Engineer: The target is the hydrogen peroxide-inducible genes activator from Pseudomonadota, possibly just one domain of it: MTTLNLGNLATFRLVVQRGSFSAAADALGISQPAVSLQVRQLEQFLQTRLLERTGRGIKATAAGMALLAHSGRSIGR

The starting nanobody is: QVQLVESGGGLVQAGDSLRLSCAASGRISSRSLMGWFRQALGKEREFVAVISWSGGRTYYTDSVKGRFTISRDNAKNTVYLQMNSLKPEDTAVYYCARLDIRRLSGSSEVTLSLYWGQGTQVTVSS

In silico complex, binder last:
Amino acid sequence: MTTLNLGNLATFRLVVQRGSFSAAADALGISQPAVSLQVRQLEQFLQTRLLERTGRGIKATAAGMALLAHSGRSIGR
Amino acid sequence: QVQLVESGGGLVQAGDSLRLSCAASGRISSRSLMGWFRQALGKEREFVAVISWSGGRTYYTDSVKGRFTISRDNAKNTVYLQMNSLKPEDTAVYYCARLDIRRLSGSSEVTLSLYWGQGTQVTVSS
């Protein structure tokens, strides 16, 4: 059994939306290493990569897309 | 308490099909993702496929697209993985996983709860 409370999903979503760790860090007002750590912690918890590099950008993996699509509406209206 | 029980593993030859089942005890939330990971000997556990419990949207890792199909039966609290055209590289212990995702209204924070089954061995000989 594993249960983990993470506030890191919003950080992951912003990295995908902005296409870079540095842009997400600027938007959140924290350092790029802090953004990277938050994403890595989420990936370690889920035991899968959530991001992959493409050409000149970053995009979500299949697992990442599943998490993003479901988490945006999972509790609230 | 959440329990996940996998079944359907076995020894098959390349080109064969197998269907894995994962039965969950208790009710599965409409906010849950249900899916499959696998772990080959000496390798890290890897994502295979996931289905949203509500709505039935599916997502697959690239190496299994077109060969594996994930599905669910809400009445039986069961998720399935149909594995066709099996290859020796598909040999692994297959784990059922359930991810419950909860966000309090208006909050940016999300609570994640991850549950694992015991695993079922799939061995594909050449």
């Amino acid at each position: 059994m594993t249960t983990l409370n993470l506030g890191n999903l919003a950080t992951f979503r912003l990295v995908v939306q902005r296409g870079s760790f540095s842009a997400a860090a600027d938007a959140l007002g924290i350092s790029q290493p802090a953004v990277s750590l938050q994403v890595r912690q989420l990936e370690q918890f889920l035991q899968t990569r959530l991001l992959e590099r493409t050409g000149r950008g970053i995009k979500a993996t299949a697992a990442g897309m599943a998490l993003l699509a479901h988490s945006g509406r999972s509790i609230g209206r | 308490q959440v329990q996940l029980v996998e079944s359907g593993g076995g020894l098959v030859q390349a080109g064969d099909s197998l269907r894995l089942s994962c039965a969950a005890s208790g009710r599965i939330s409409s906010r849950s993702l249900m899916g499959w990971f696998r772990q080959a000997l000496g390798k890290e556990r890897e994502f295979v496929a996931v289905i949203s419990w509500s709505g039935g949207r599916t997502y697959y890792t690239d190496s299994v697209k077109g060969r594996f199909t994930i599905s669910r039966d809400n009445a039986k609290n069961t998720v399935y993985l149909q594995m066709n055209s099996l290859k020796p590289e598909d040999t692994a212990v297959y784990y059922c996983a359930r991810l419950d995702i909860r966000r309090l209204s208006g909050s940016s924070e999300v609570t994640l709860s991850l549950y694992w089954g015991q695993g079922t061995q799939v061995t594909v000989s050449s």

How does it sit?

Analyst: Every structure and outcome here is computed rather than measured. With each chain numbered sequentially, the binder's CDR3 runs along the target's N-terminal strand: V110, L112 and L114 form backbone hydrogen bonds with L6, L4 and T2. Binder L112, L114 and L99 cover the target's hydrophobic F45 and L46. In CDR2, Y59 rests on target helix residues A62, M65 and A66, while CDR1 meets target H70.

Engineer: That is our template. What does S32T+V50I+I101V do to it?

Analyst: It ranks far worse. Binder positions 32 and 50 still only graze the target. The shorter V101 keeps target H70 but loses S71 and S74, a possible cost, though the three mutations can't be separated.

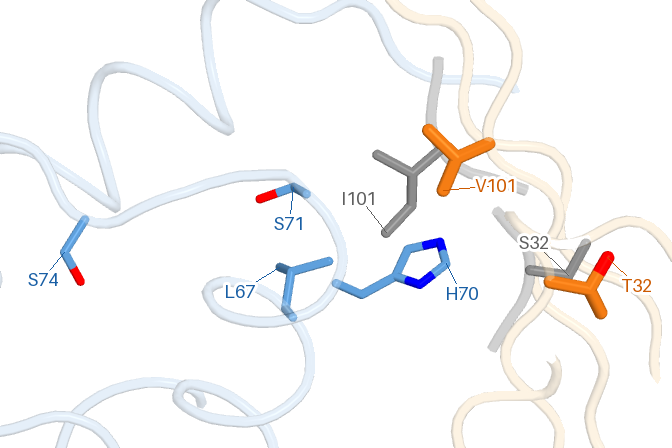
I101V and S32T near target H70, S71 and S74, with old side chains gray, new ones orange and target residues blue. In every panel, a dashed line is a polar contact in that particular model; the discussion ignores those that don't recur across predictions.

Engineer: And Y59P+S113N?

Analyst: The modelled interaction gets much weaker. N113 gains contact with target M1 and a hydrogen bond to T3, but P59 loses target M65. Proline also lacks a backbone NH and may disturb the CDR2 strand.

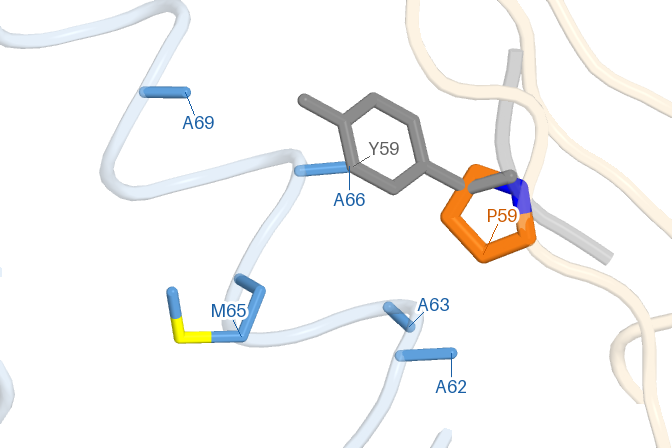
Y59P beside target A62, M65 and A66.

Engineer: What about S52D+L99K+L112G?

Analyst: It is expected to hurt badly, and no reliable pose emerges. Plausibly, lysine puts a charge against target L46, while glycine removes the cover on F45 and loosens the strand pairing. D52 adds another charge near target H70.

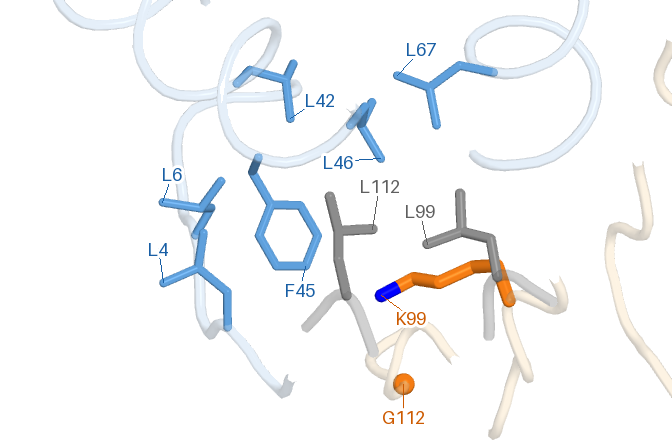
L112G and L99K laid onto the template's pose, near target L4, F45 and L46.

Engineer: How does L33M+S113P fare?

Analyst: It underperforms heavily in silico. M33 adds target A66 and P113 lies against target M1 and T3, but binder L99 and L112 lose hold of L46 and F45. Proline may distort the paired strand.

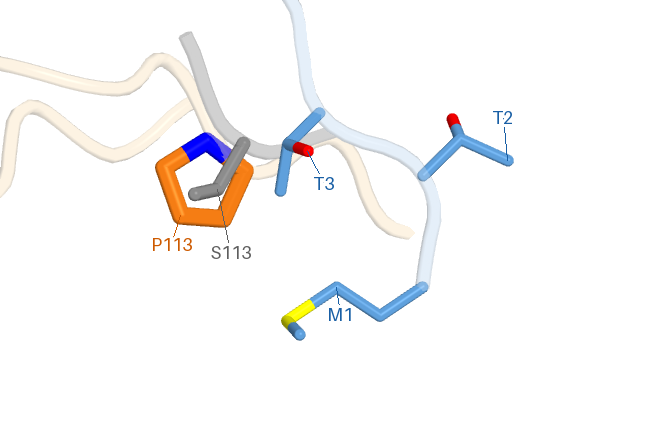
S113P beside target M1, T2 and T3.

Engineer: Next is Y59F+L99F+S108R.

Analyst: That is predicted to weaken binding. F59 loses target A62, F99 still meets target L46, and position 108 has no stable contact before or after. No single cause stands out.

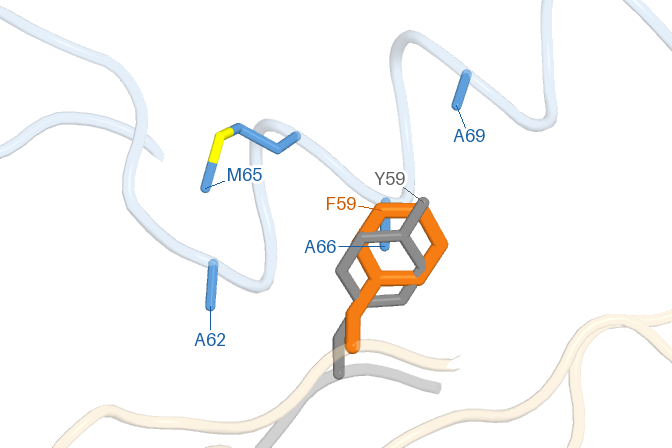
Y59F beside target A62, M65 and A66.

Engineer: What happens with R103L+L104I+L114V?

Analyst: The candidate ranks worse. Position 103 loses target I75, and 104 stays off the interface. V114 keeps its backbone bond to target T2 and its contact with F45, though a smaller side chain may fill that site less well.

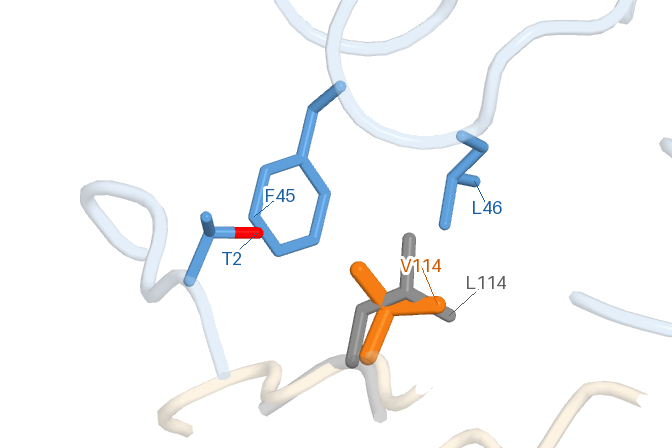
L114V near target T2, F45 and L46.

Engineer: And Y59F+R103K?

Analyst: It ranks about level, so the template stays. F59 keeps target M65 and A66 without A62, and K103 only brushes target I75. Both conservative swaps look tolerable, suggesting that Y59F alone doesn't explain the earlier drop.

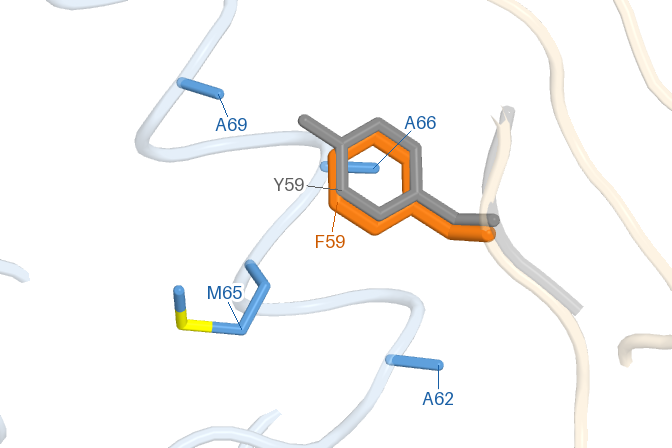
Y59F near target A62, M65, A66 and A69.

Engineer: What does Y59M+S108Y give?

Analyst: A weaker modelled interaction. M59 reaches the same target residues as tyrosine, and Y108 finds no steady partner. The contacts say little, but a flexible chain may cover this helix less well than a ring.

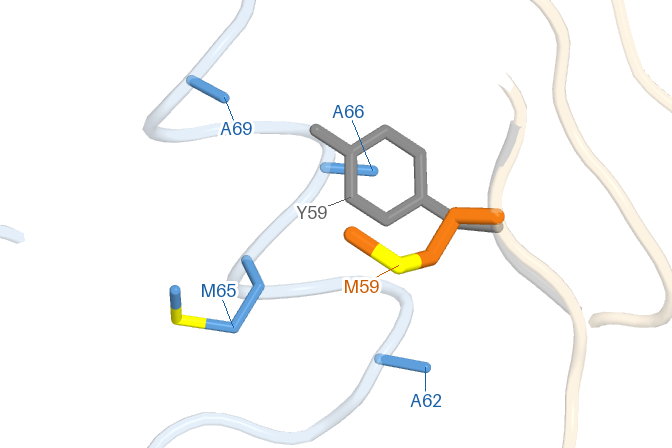
Y59M beside target A62, M65 and A66.

Engineer: How about S52T+V110E?

Analyst: It outperforms the template in silico and replaces it. E110 loses valine's backbone bond to target L6, but keeps L9 and forms a salt bridge with R13. T52 gives up a faint contact with target H70. The charge pairing is a plausible reason, though not isolated.

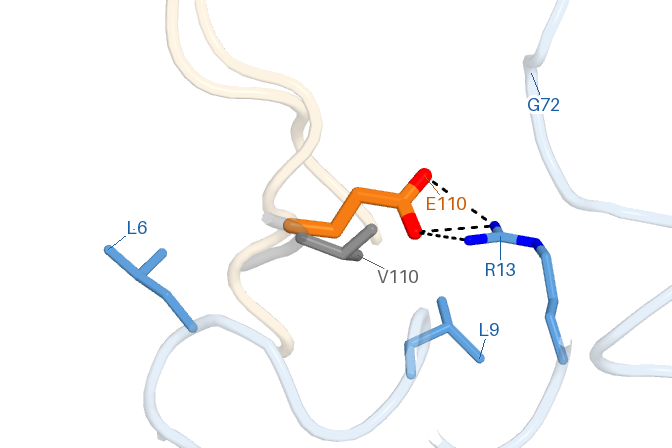
V110E near target L6, L9 and R13.

Engineer: On that template, L33V+I101M?

Analyst: It is predicted to weaken binding greatly. The shorter V33 loses target L67, while M101 touches H70 as isoleucine does. CDR3 gains contacts with target L6, so extra contacts alone guarantee little.

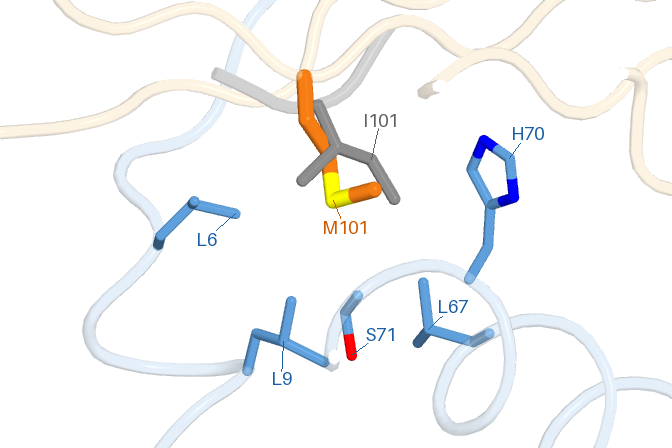
I101M near target L6, L67 and H70.

Engineer: And S29G+S32W+T111V?

Analyst: This is expected to help, and becomes the template. Position 32 trades a backbone bond to target H70 for tryptophan packing against L9 and L67, leucines well suited to a large nonpolar ring. V111 sits more closely on target T3, and G29 stays out of contact. Any credit is shared.

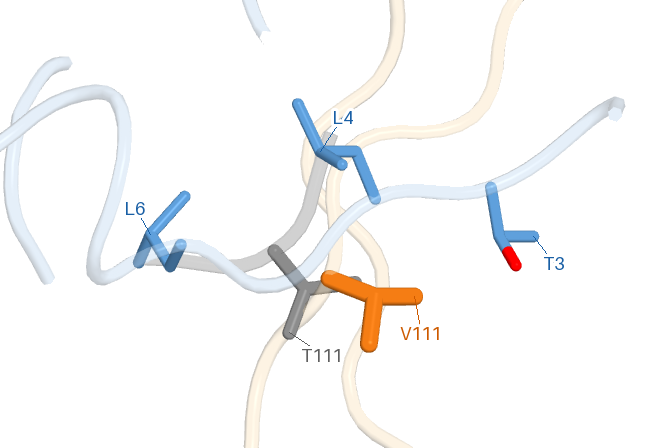
T111V beside target T3, L4 and L6.

Engineer: What about V50P+Y59F?

Analyst: It ranks worse. P50 moves against target A66, but F59 loses A69, which tyrosine reaches in this template. Since Y59F appears tolerable in an earlier candidate, proline straining the binder's strand is a reasonable suspect.

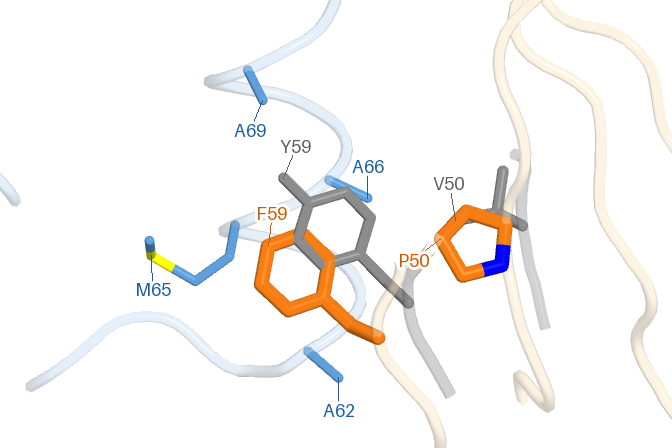
Y59F and V50P near target A62, M65, A66 and A69.

Engineer: What if we restore two starting residues with W32S+E110V?

Analyst: The modelled interaction gets weaker. S32 loses target L9 and L67. Glutamate 110, which by now lies against target L6 and R77 without the R13 bridge, gives way to a valine touching L9. This supports keeping the pair without saying which matters more.

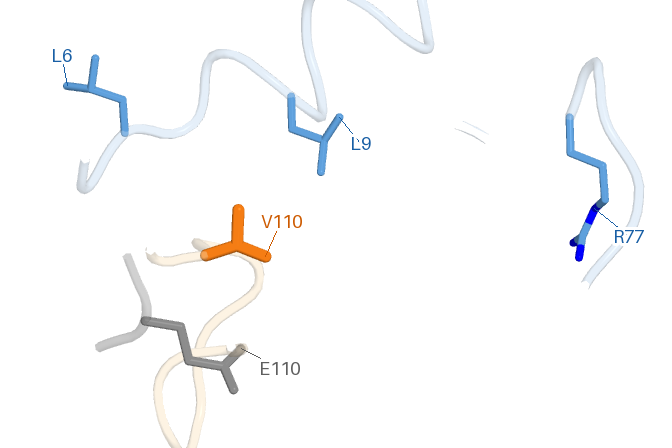
E110V near target L6, L9 and R77.

Engineer: Then L33F+R57M?

Analyst: It underperforms in silico. F33 presses on target A66, L67 and H70, more contact than leucine makes here, while M57 loses arginine's light touch on A69 and H70. Binder Y59 also loses A69, so the larger ring may shift the fit.

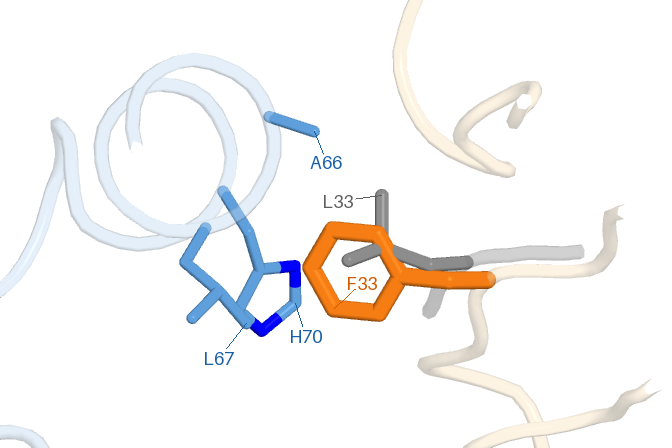
L33F beside target A66, L67 and H70.

Engineer: And R31I+G55S?

Analyst: It is predicted to strengthen binding and takes over as template. Neither position holds a steady contact before or after, so any effect is probably indirect. Elsewhere, binder W32 gains target S71 and binder L99 gains F45.

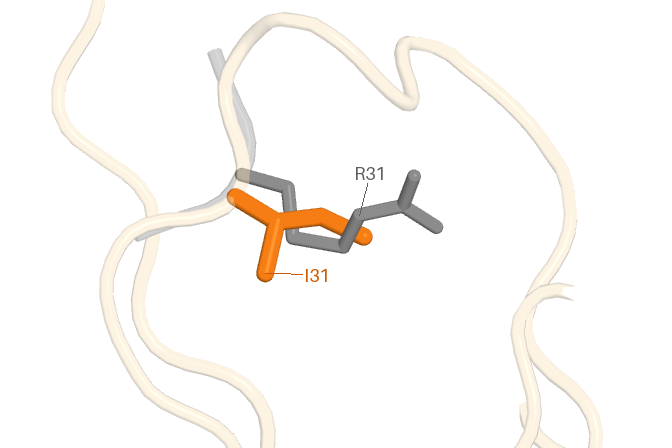
R31I, with no target residue close enough to be drawn.

Engineer: What does Y59M+E110Q do?

Analyst: It ranks far worse. M59 loses target A62. Q110 stays on target L6 and adds a backbone bond there, but lacks the negative charge. Either the missing ring or the missing charge could be responsible.

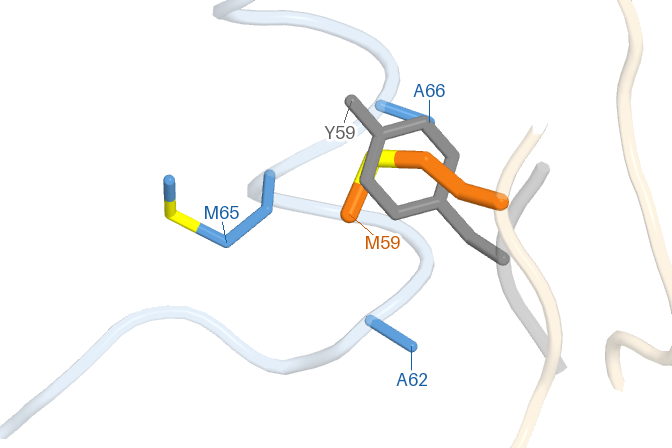
Y59M near target A62, M65 and A66.

Engineer: Which design comes out best overall?

Analyst: The one carrying S29G+R31I+S32W+S52T+G55S+V110E+T111V. It ranks far better than the start, with a confidently predicted interface: QVQLVESGGGLVQAGDSLRLSCAASGRIGSIWLMGWFRQALGKEREFVAVITWSSGRTYYTDSVKGRFTISRDNAKNTVYLQMNSLKPEDTAVYYCARLDIRRLSGSSEEVLSLYWGQGTQVTVSS

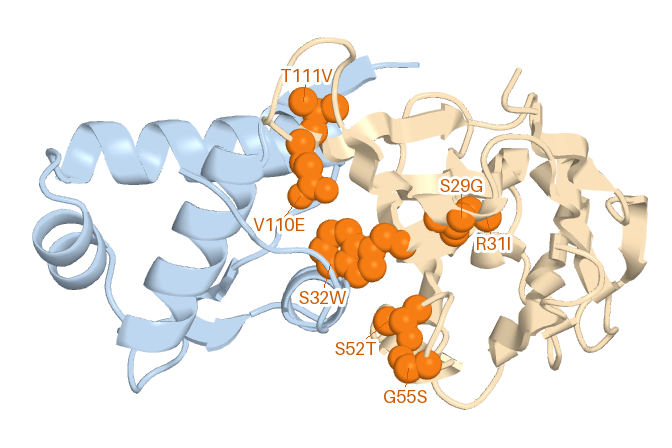
The final complex, with target pale blue, binder pale orange and side chains that differ from the start as orange spheres.

Engineer: So what does this target want from a binder?

Analyst: The predictions favor a CDR3 strand paired with target T2 and L4, with leucines at binder 99, 112 and 114 covering target F45 and L46. Binder F37, F47 and W116 add aromatic packing around target Q47 and A63. They favor a ring at binder 59 over target M65 and A66, tryptophan at 32 against target L9 and L67, and valine at 111 on target T3. Glutamate is preferred at 110, although its salt bridge doesn't persist, and L33 and I101 are best left alone.

They disfavor prolines at binder 50, 59 and 113, methionine at 59, and charge or lost bulk over the target's F45 and L46. Every candidate combines mutations, so these preferences for individual positions remain inferences.